Q: The target is the energy-coupling factor transport system ATP-binding protein from Hydrogenoanaerobacterium.

Target sequence: MDLLTAVEVTQLCLSYGERDVFSDISFRVNFGDIIGISGKSGCGKSSLLHCLCGIIPRFIPANIKGTVKIMGCDLAQMSLAEISTKIGLVGQNPETQVFMPTVEDEIAFGLENMCIAPVEIEQRIDWALDCVGMNGHRKTKPALLSGGQKQLIALACALSMDASIFLFDEPLAFVDEEGRKKLLPIIKNLAQDGKVVIMVDHMSENLQICNSIIGLENGTAKEHFNDTYTARY

Starting minibinder: SDEVEALRKGVEKYIKMLEEKIKQGKASPIEKRIYETLKKLYKNPESIKSSISLIFKLFIAVEFQSELENAIKSL

A: All structures and binding effects discussed here are inferred by computation, not measured.

Q: Could histidine in place of Leu54, with methionine in place of Leu68, cost the binder some of its grip?

A: Yes, the predicted grip loosens, so the starting design remains the reference. His54 keeps leucine's contacts with target Thr96, Gln97 and Phe99 and adds a hydrogen bond to the Thr96 backbone. Met68 still meets target Cys115. A polar ring may suit the Phe99 surface poorly, but neither substitution is isolated.

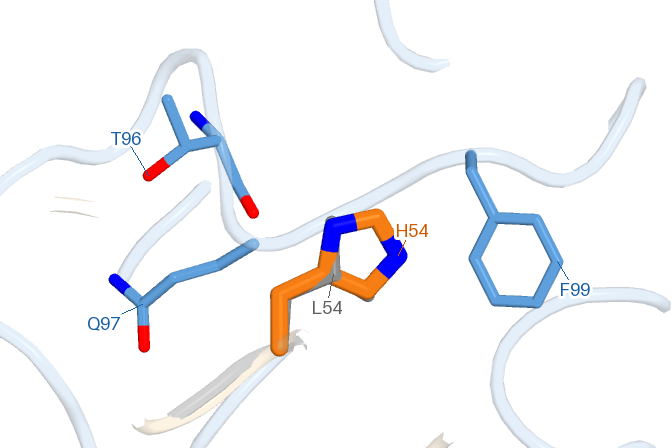
Histidine (orange) in place of binder Leu54 (gray), with target Thr96, Gln97 and Phe99 (blue). These views use one predicted model apiece and draw its polar contacts as dashes; some don't hold up in repeat predictions, and the text doesn't count them.

Q: Should phenylalanine in place of Ala6 and tryptophan in place of Ile34 go into the binder's affinity-maturation round?

A: No; they are predicted to undermine binding severely. In the reference, Ala6 touches target Ile60 and Ile34 touches target Phe109. Neither replacement can be placed reliably, so contacts cannot explain the loss.

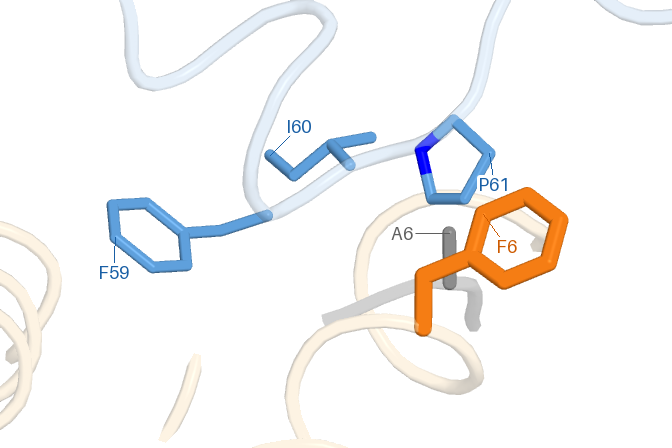
Phenylalanine in place of binder Ala6, with target Phe59, Ile60 and Pro61.

Q: Is a design with tryptophan in place of Arg33 and isoleucine in place of Leu54 likely to bind worse?

A: Yes, far worse in the prediction. Ile54 keeps leucine's partners, but Trp33 loses arginine's hydrogen bond to the target's Phe99 backbone and its contact with Pro101. Binder Ile34 and Lys57 also leave target Phe109, suggesting a wider disturbance.

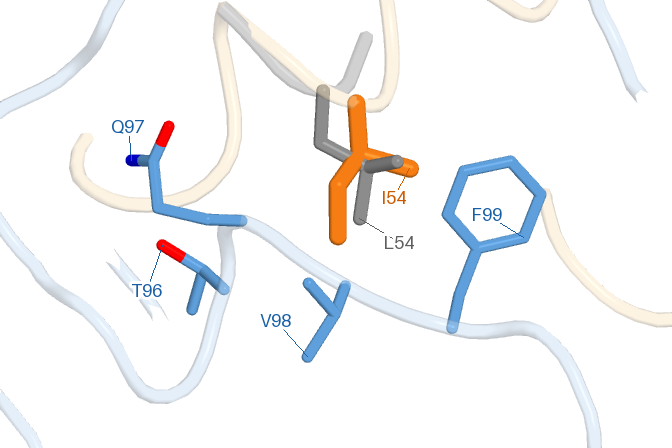
Isoleucine in place of binder Leu54, with target Thr96, Gln97 and Phe99.

Q: Tell me plainly whether isoleucine in place of Ser53 helps or harms the binder.

A: It harms predicted binding. Isoleucine still touches target Leu89 but has no hydroxyl to bond with target Gln97, and binder Phe56 loses target Cys53. The site may need something small or polar.

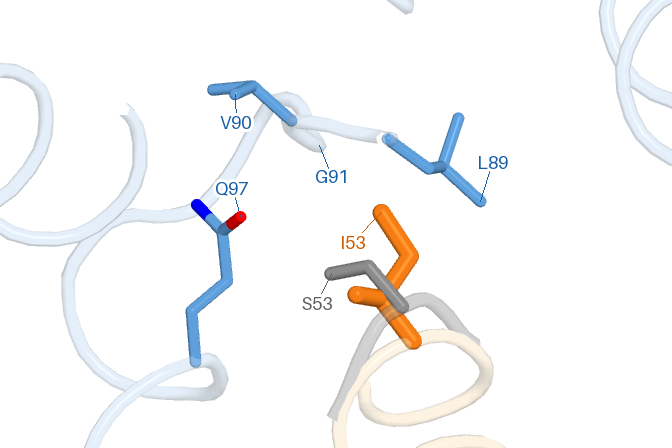
Isoleucine in place of binder Ser53, with target Leu89 and Gln97.

Q: Could leucine in place of Phe64 loosen the binder's grip?

A: No, the modelled grip tightens, and this design becomes the reference. Leucine keeps target Leu80 and Ala81 while giving up Ser84, Asn113 and Met114. A smaller hydrophobic side chain may fit more comfortably between these target helices, though the contacts alone do not explain the gain.

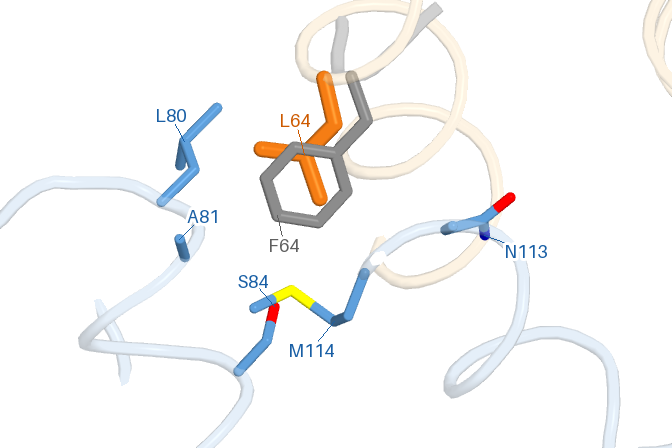
Leucine in place of binder Phe64, with target Leu80, Ala81, Ser84, Asn113 and Met114.

Q: Should the binder take glutamate in place of Ser50 and arginine in place of Lys57 into maturation?

A: Optional; predicted binding is about the same, and the reference stands. Glu50 adds a hydrogen bond to target Asn93. Arg57 keeps the salt bridge to target Glu106 and adds bonds to the target backbone. These may only repay the cost of shedding water.

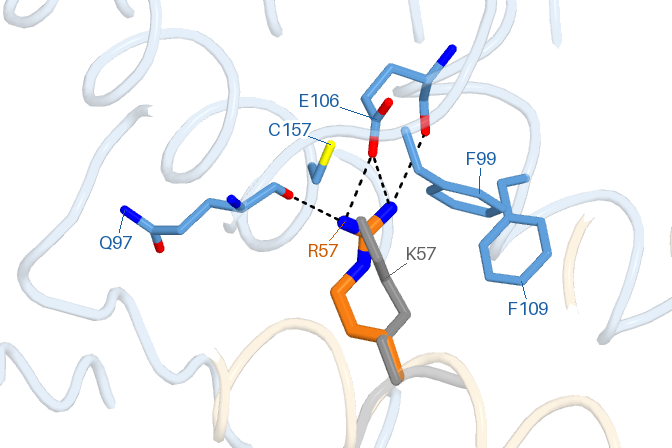
Arginine in place of binder Lys57, with target Gln97, Glu106 and Phe109.

Q: Are methionine in place of Ser51 and alanine in place of Ile60 likely to harm the binder?

A: Yes, the expected harm is large. Met51 finds no lasting partner. Binder Ile60 rests against target Phe59 and Leu80, whereas alanine loses the first and only grazes the second. Binder Phe56 also leaves target Phe59. Lost hydrophobic packing is a plausible cause, though either substitution could contribute.

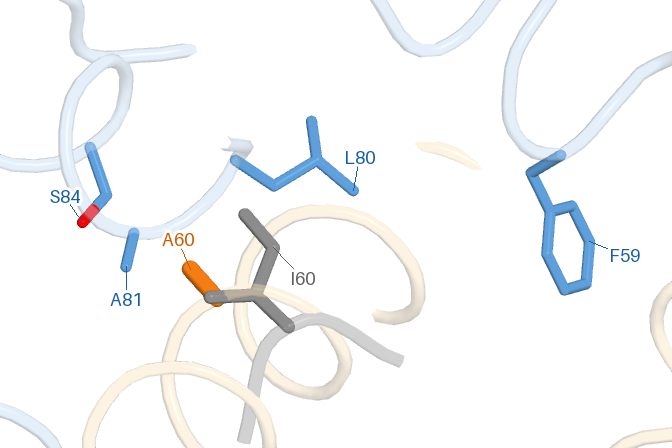
Alanine in place of binder Ile60, with target Phe59 and Leu80.

Q: Plainly, does threonine in place of binder Ser51 help or harm?

A: It harms computed binding. Threonine makes fuller contact with target Thr96, but binder Ser53, Leu58 and Ile60 lose contacts with target Gln97, Phe109 and Phe59, respectively. The added methyl may shift the binder's third helix.

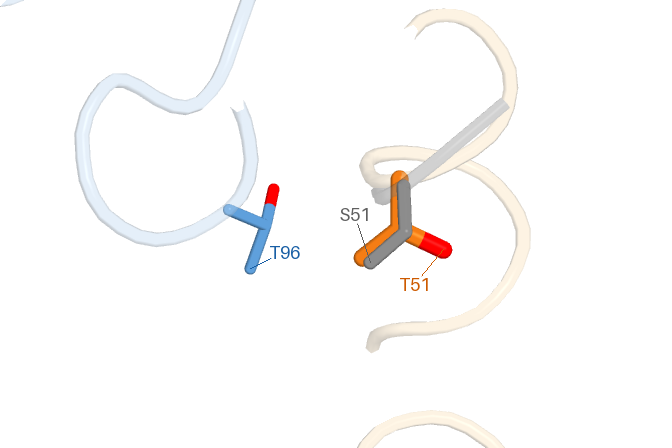
Threonine in place of binder Ser51, with target Thr96.

Q: Could leucine in place of Asp2 and phenylalanine in place of Ile60 weaken the binder's hold?

A: Yes, the predicted hold weakens. Leu2 keeps target Tyr16 but forfeits the salt bridge to target Arg19. Phe60 adds target Ile83 to its partners, while binder Phe56 and Leu58 lose packing. Lost charge pairing or crowding could be responsible.

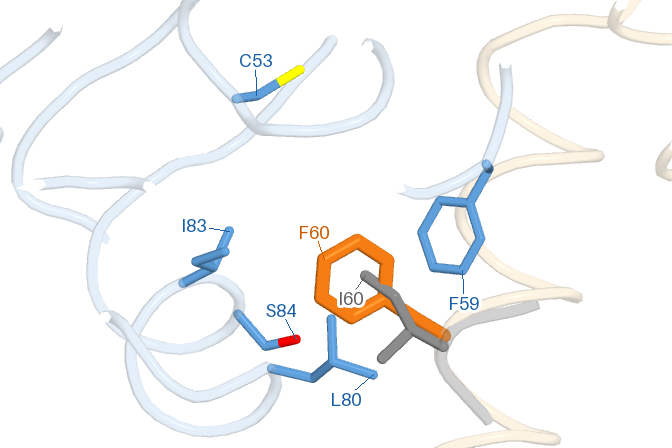
Phenylalanine in place of binder Ile60, with target Phe59, Leu80 and Ile83.

Q: Do phenylalanine in place of Arg33 and asparagine in place of Leu64 belong in the binder's maturation round?

A: No; modelled binding falls sharply. Phe33 cannot hydrogen-bond to the target's Phe99 backbone, and polar Asn64 abandons target Leu80 and Ala81, only brushing Asn113 and Met114. Both losses may matter.

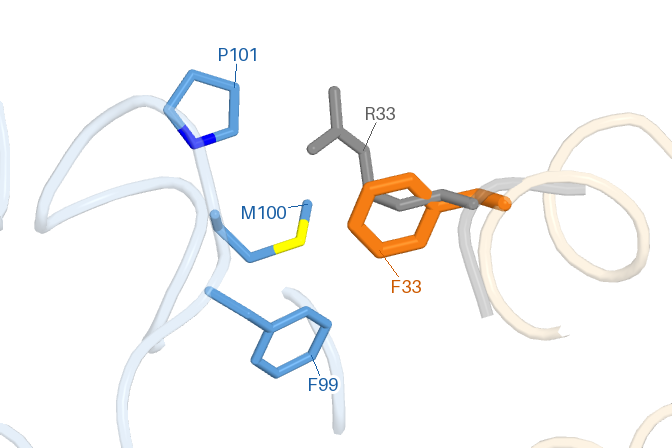
Phenylalanine in place of binder Arg33, with target Phe99, Met100 and Pro101.

Q: Is arginine in place of binder Lys57 likely to be harmful alone?

A: No, it is predicted to be neutral, so lysine stays. Both pair with target Glu106 and lie against target Phe109. Arginine's added bond to the target's Gln97 backbone brings no evident benefit.

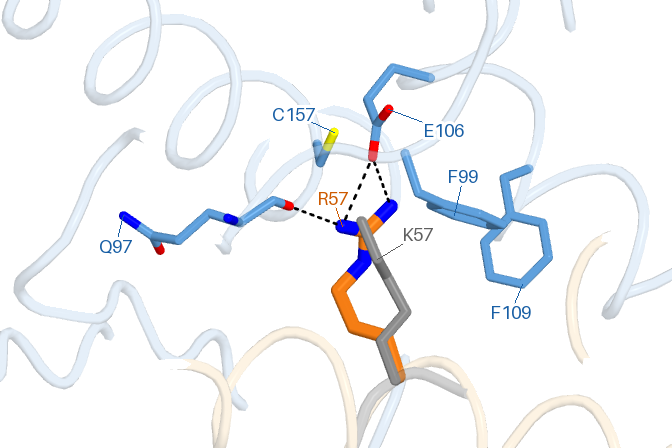
Arginine in place of binder Lys57, with target Gln97, Glu106 and Phe109.

Q: Tell me whether glutamine in place of Ser51 and histidine in place of Ser53 help or harm the binder.

A: They harm predicted binding. Gln51 settles against target Thr96, and His53 reaches target Gly91 and Asp169 but loses the Gln97 hydrogen bond. Binder Ser50 also loses its backbone bond to Thr96. This stretch seems to accommodate bulk poorly.

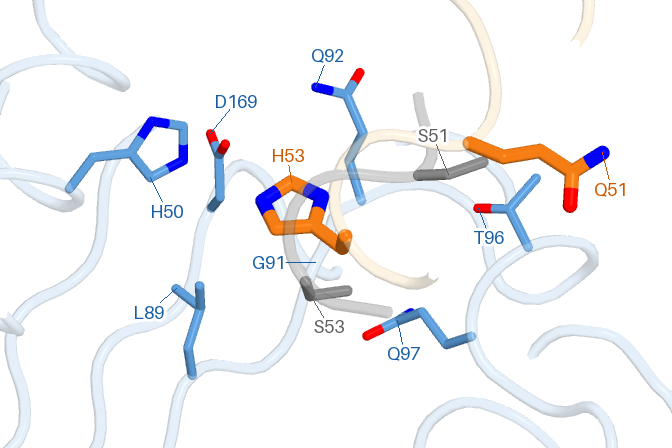
Glutamine and histidine in place of binder Ser51 and Ser53, with target Gly91, Thr96, Gln97 and Asp169.

Q: Could alanine in place of Glu31 and tyrosine in place of Arg33 cost the binder some grip?

A: Yes, the computed grip slackens. Position 31 has no stable target contact either way, and Tyr33 retains arginine's contacts, including the bond to the target's Phe99 backbone. The contacts leave this result unexplained.

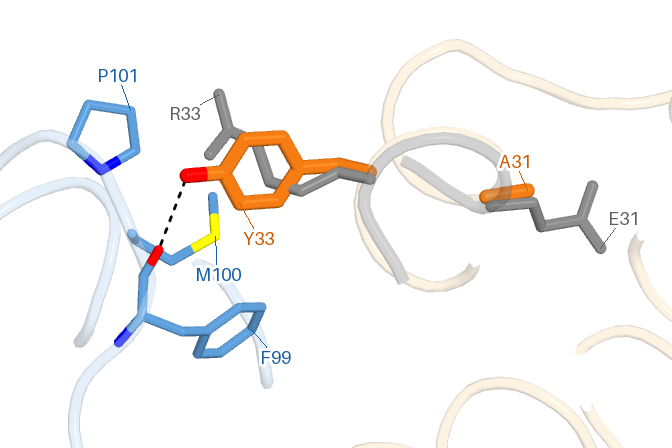
Alanine and tyrosine in place of binder Glu31 and Arg33, with target Phe99, Met100 and Pro101.

Q: Should glutamate in place of Gly10 and glycine in place of Ser51 enter the binder's maturation round?

A: Yes; they boost predicted binding and join Leu64 in the new reference. Glu10 reaches target Pro61, where glycine had no steady contact. Gly51, like serine, only skims target Thr96, but binder Ser50 gains a hydrogen bond there, while binder Ser53 loses its bond to target Gln97. Added reach, reduced bulk or both may help.

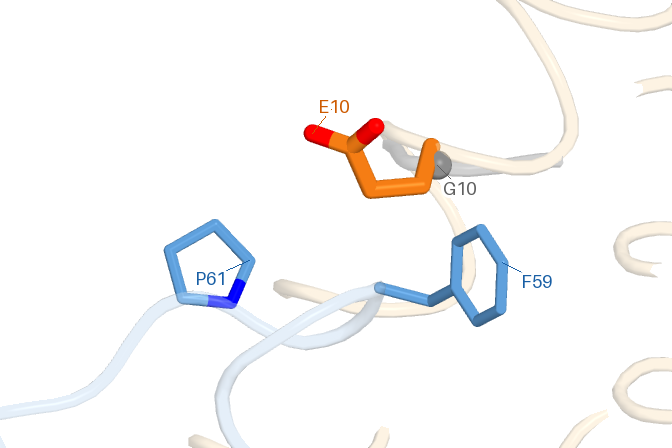
Glutamate in place of binder Gly10, with target Phe59 and Pro61.

Q: Is arginine in place of Lys57 likely to harm this reference?

A: No, the expected effect is neutral, and it is not carried forward. The salt bridge to target Glu106 persists, and extra bonds to the Gln97 and Glu106 backbones yield no net gain.

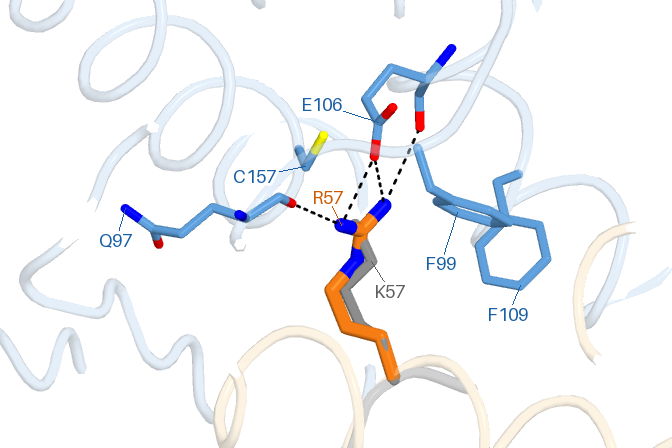
Arginine in place of binder Lys57, with target Gln97, Glu106 and Phe109.

Q: Plainly, do phenylalanine in place of Glu10 and methionine in place of Arg33 help or harm the binder?

A: They harm modelled binding. Phe10 keeps target Pro61 and adds target Phe59, but Met33 loses both packing and hydrogen bonding with target Phe99. That loss may dominate, though the effects are not separated.

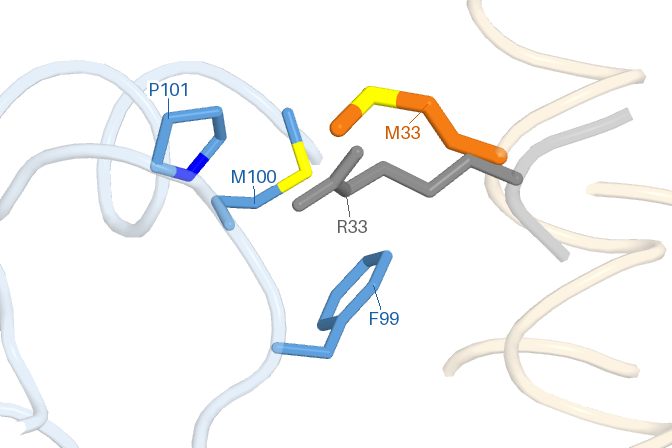
Methionine in place of binder Arg33, with target Phe99, Met100 and Pro101.

Q: Which design is best overall?

A: The one carrying Glu10, Gly51 and Leu64, predicted to bind far better than the start, with a confidently modelled interface: SDEVEALRKEVEKYIKMLEEKIKQGKASPIEKRIYETLKKLYKNPESIKSGISLIFKLFIAVELQSELENAIKSL

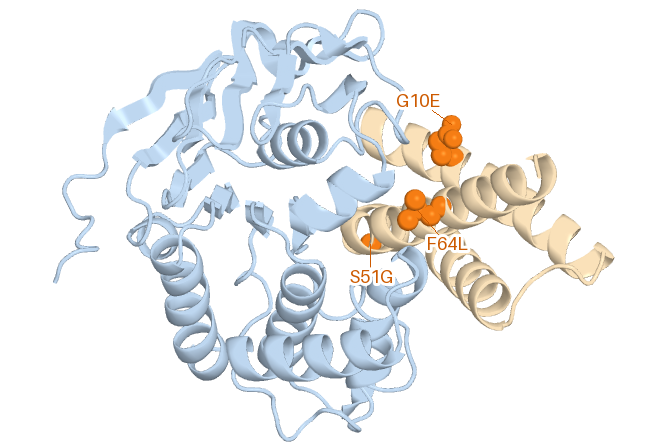
The final complex, with the target pale blue, the binder pale orange and substituted side chains as orange spheres.

Q: What does this target want from a binder?

A: The predictions favor a hydrophobic face on the binder's third helix: Leu54 and Leu58 against target Phe99, and Phe56 and Ile60 against target Phe59. They prefer leucine to phenylalanine at binder position 64, favor small residues at 51 and 53, and accept lysine or arginine at 57, opposite target Glu106.

Paired substitutions suggest, less firmly, keeping binder Arg33 at the target's Phe99 backbone, Asp2 beside target Arg19 and Glu10 on target Pro61. The predictions argue against adding bulk at binder positions 51 and 53, shrinking 60 to alanine, or assuming that more contacts mean tighter binding.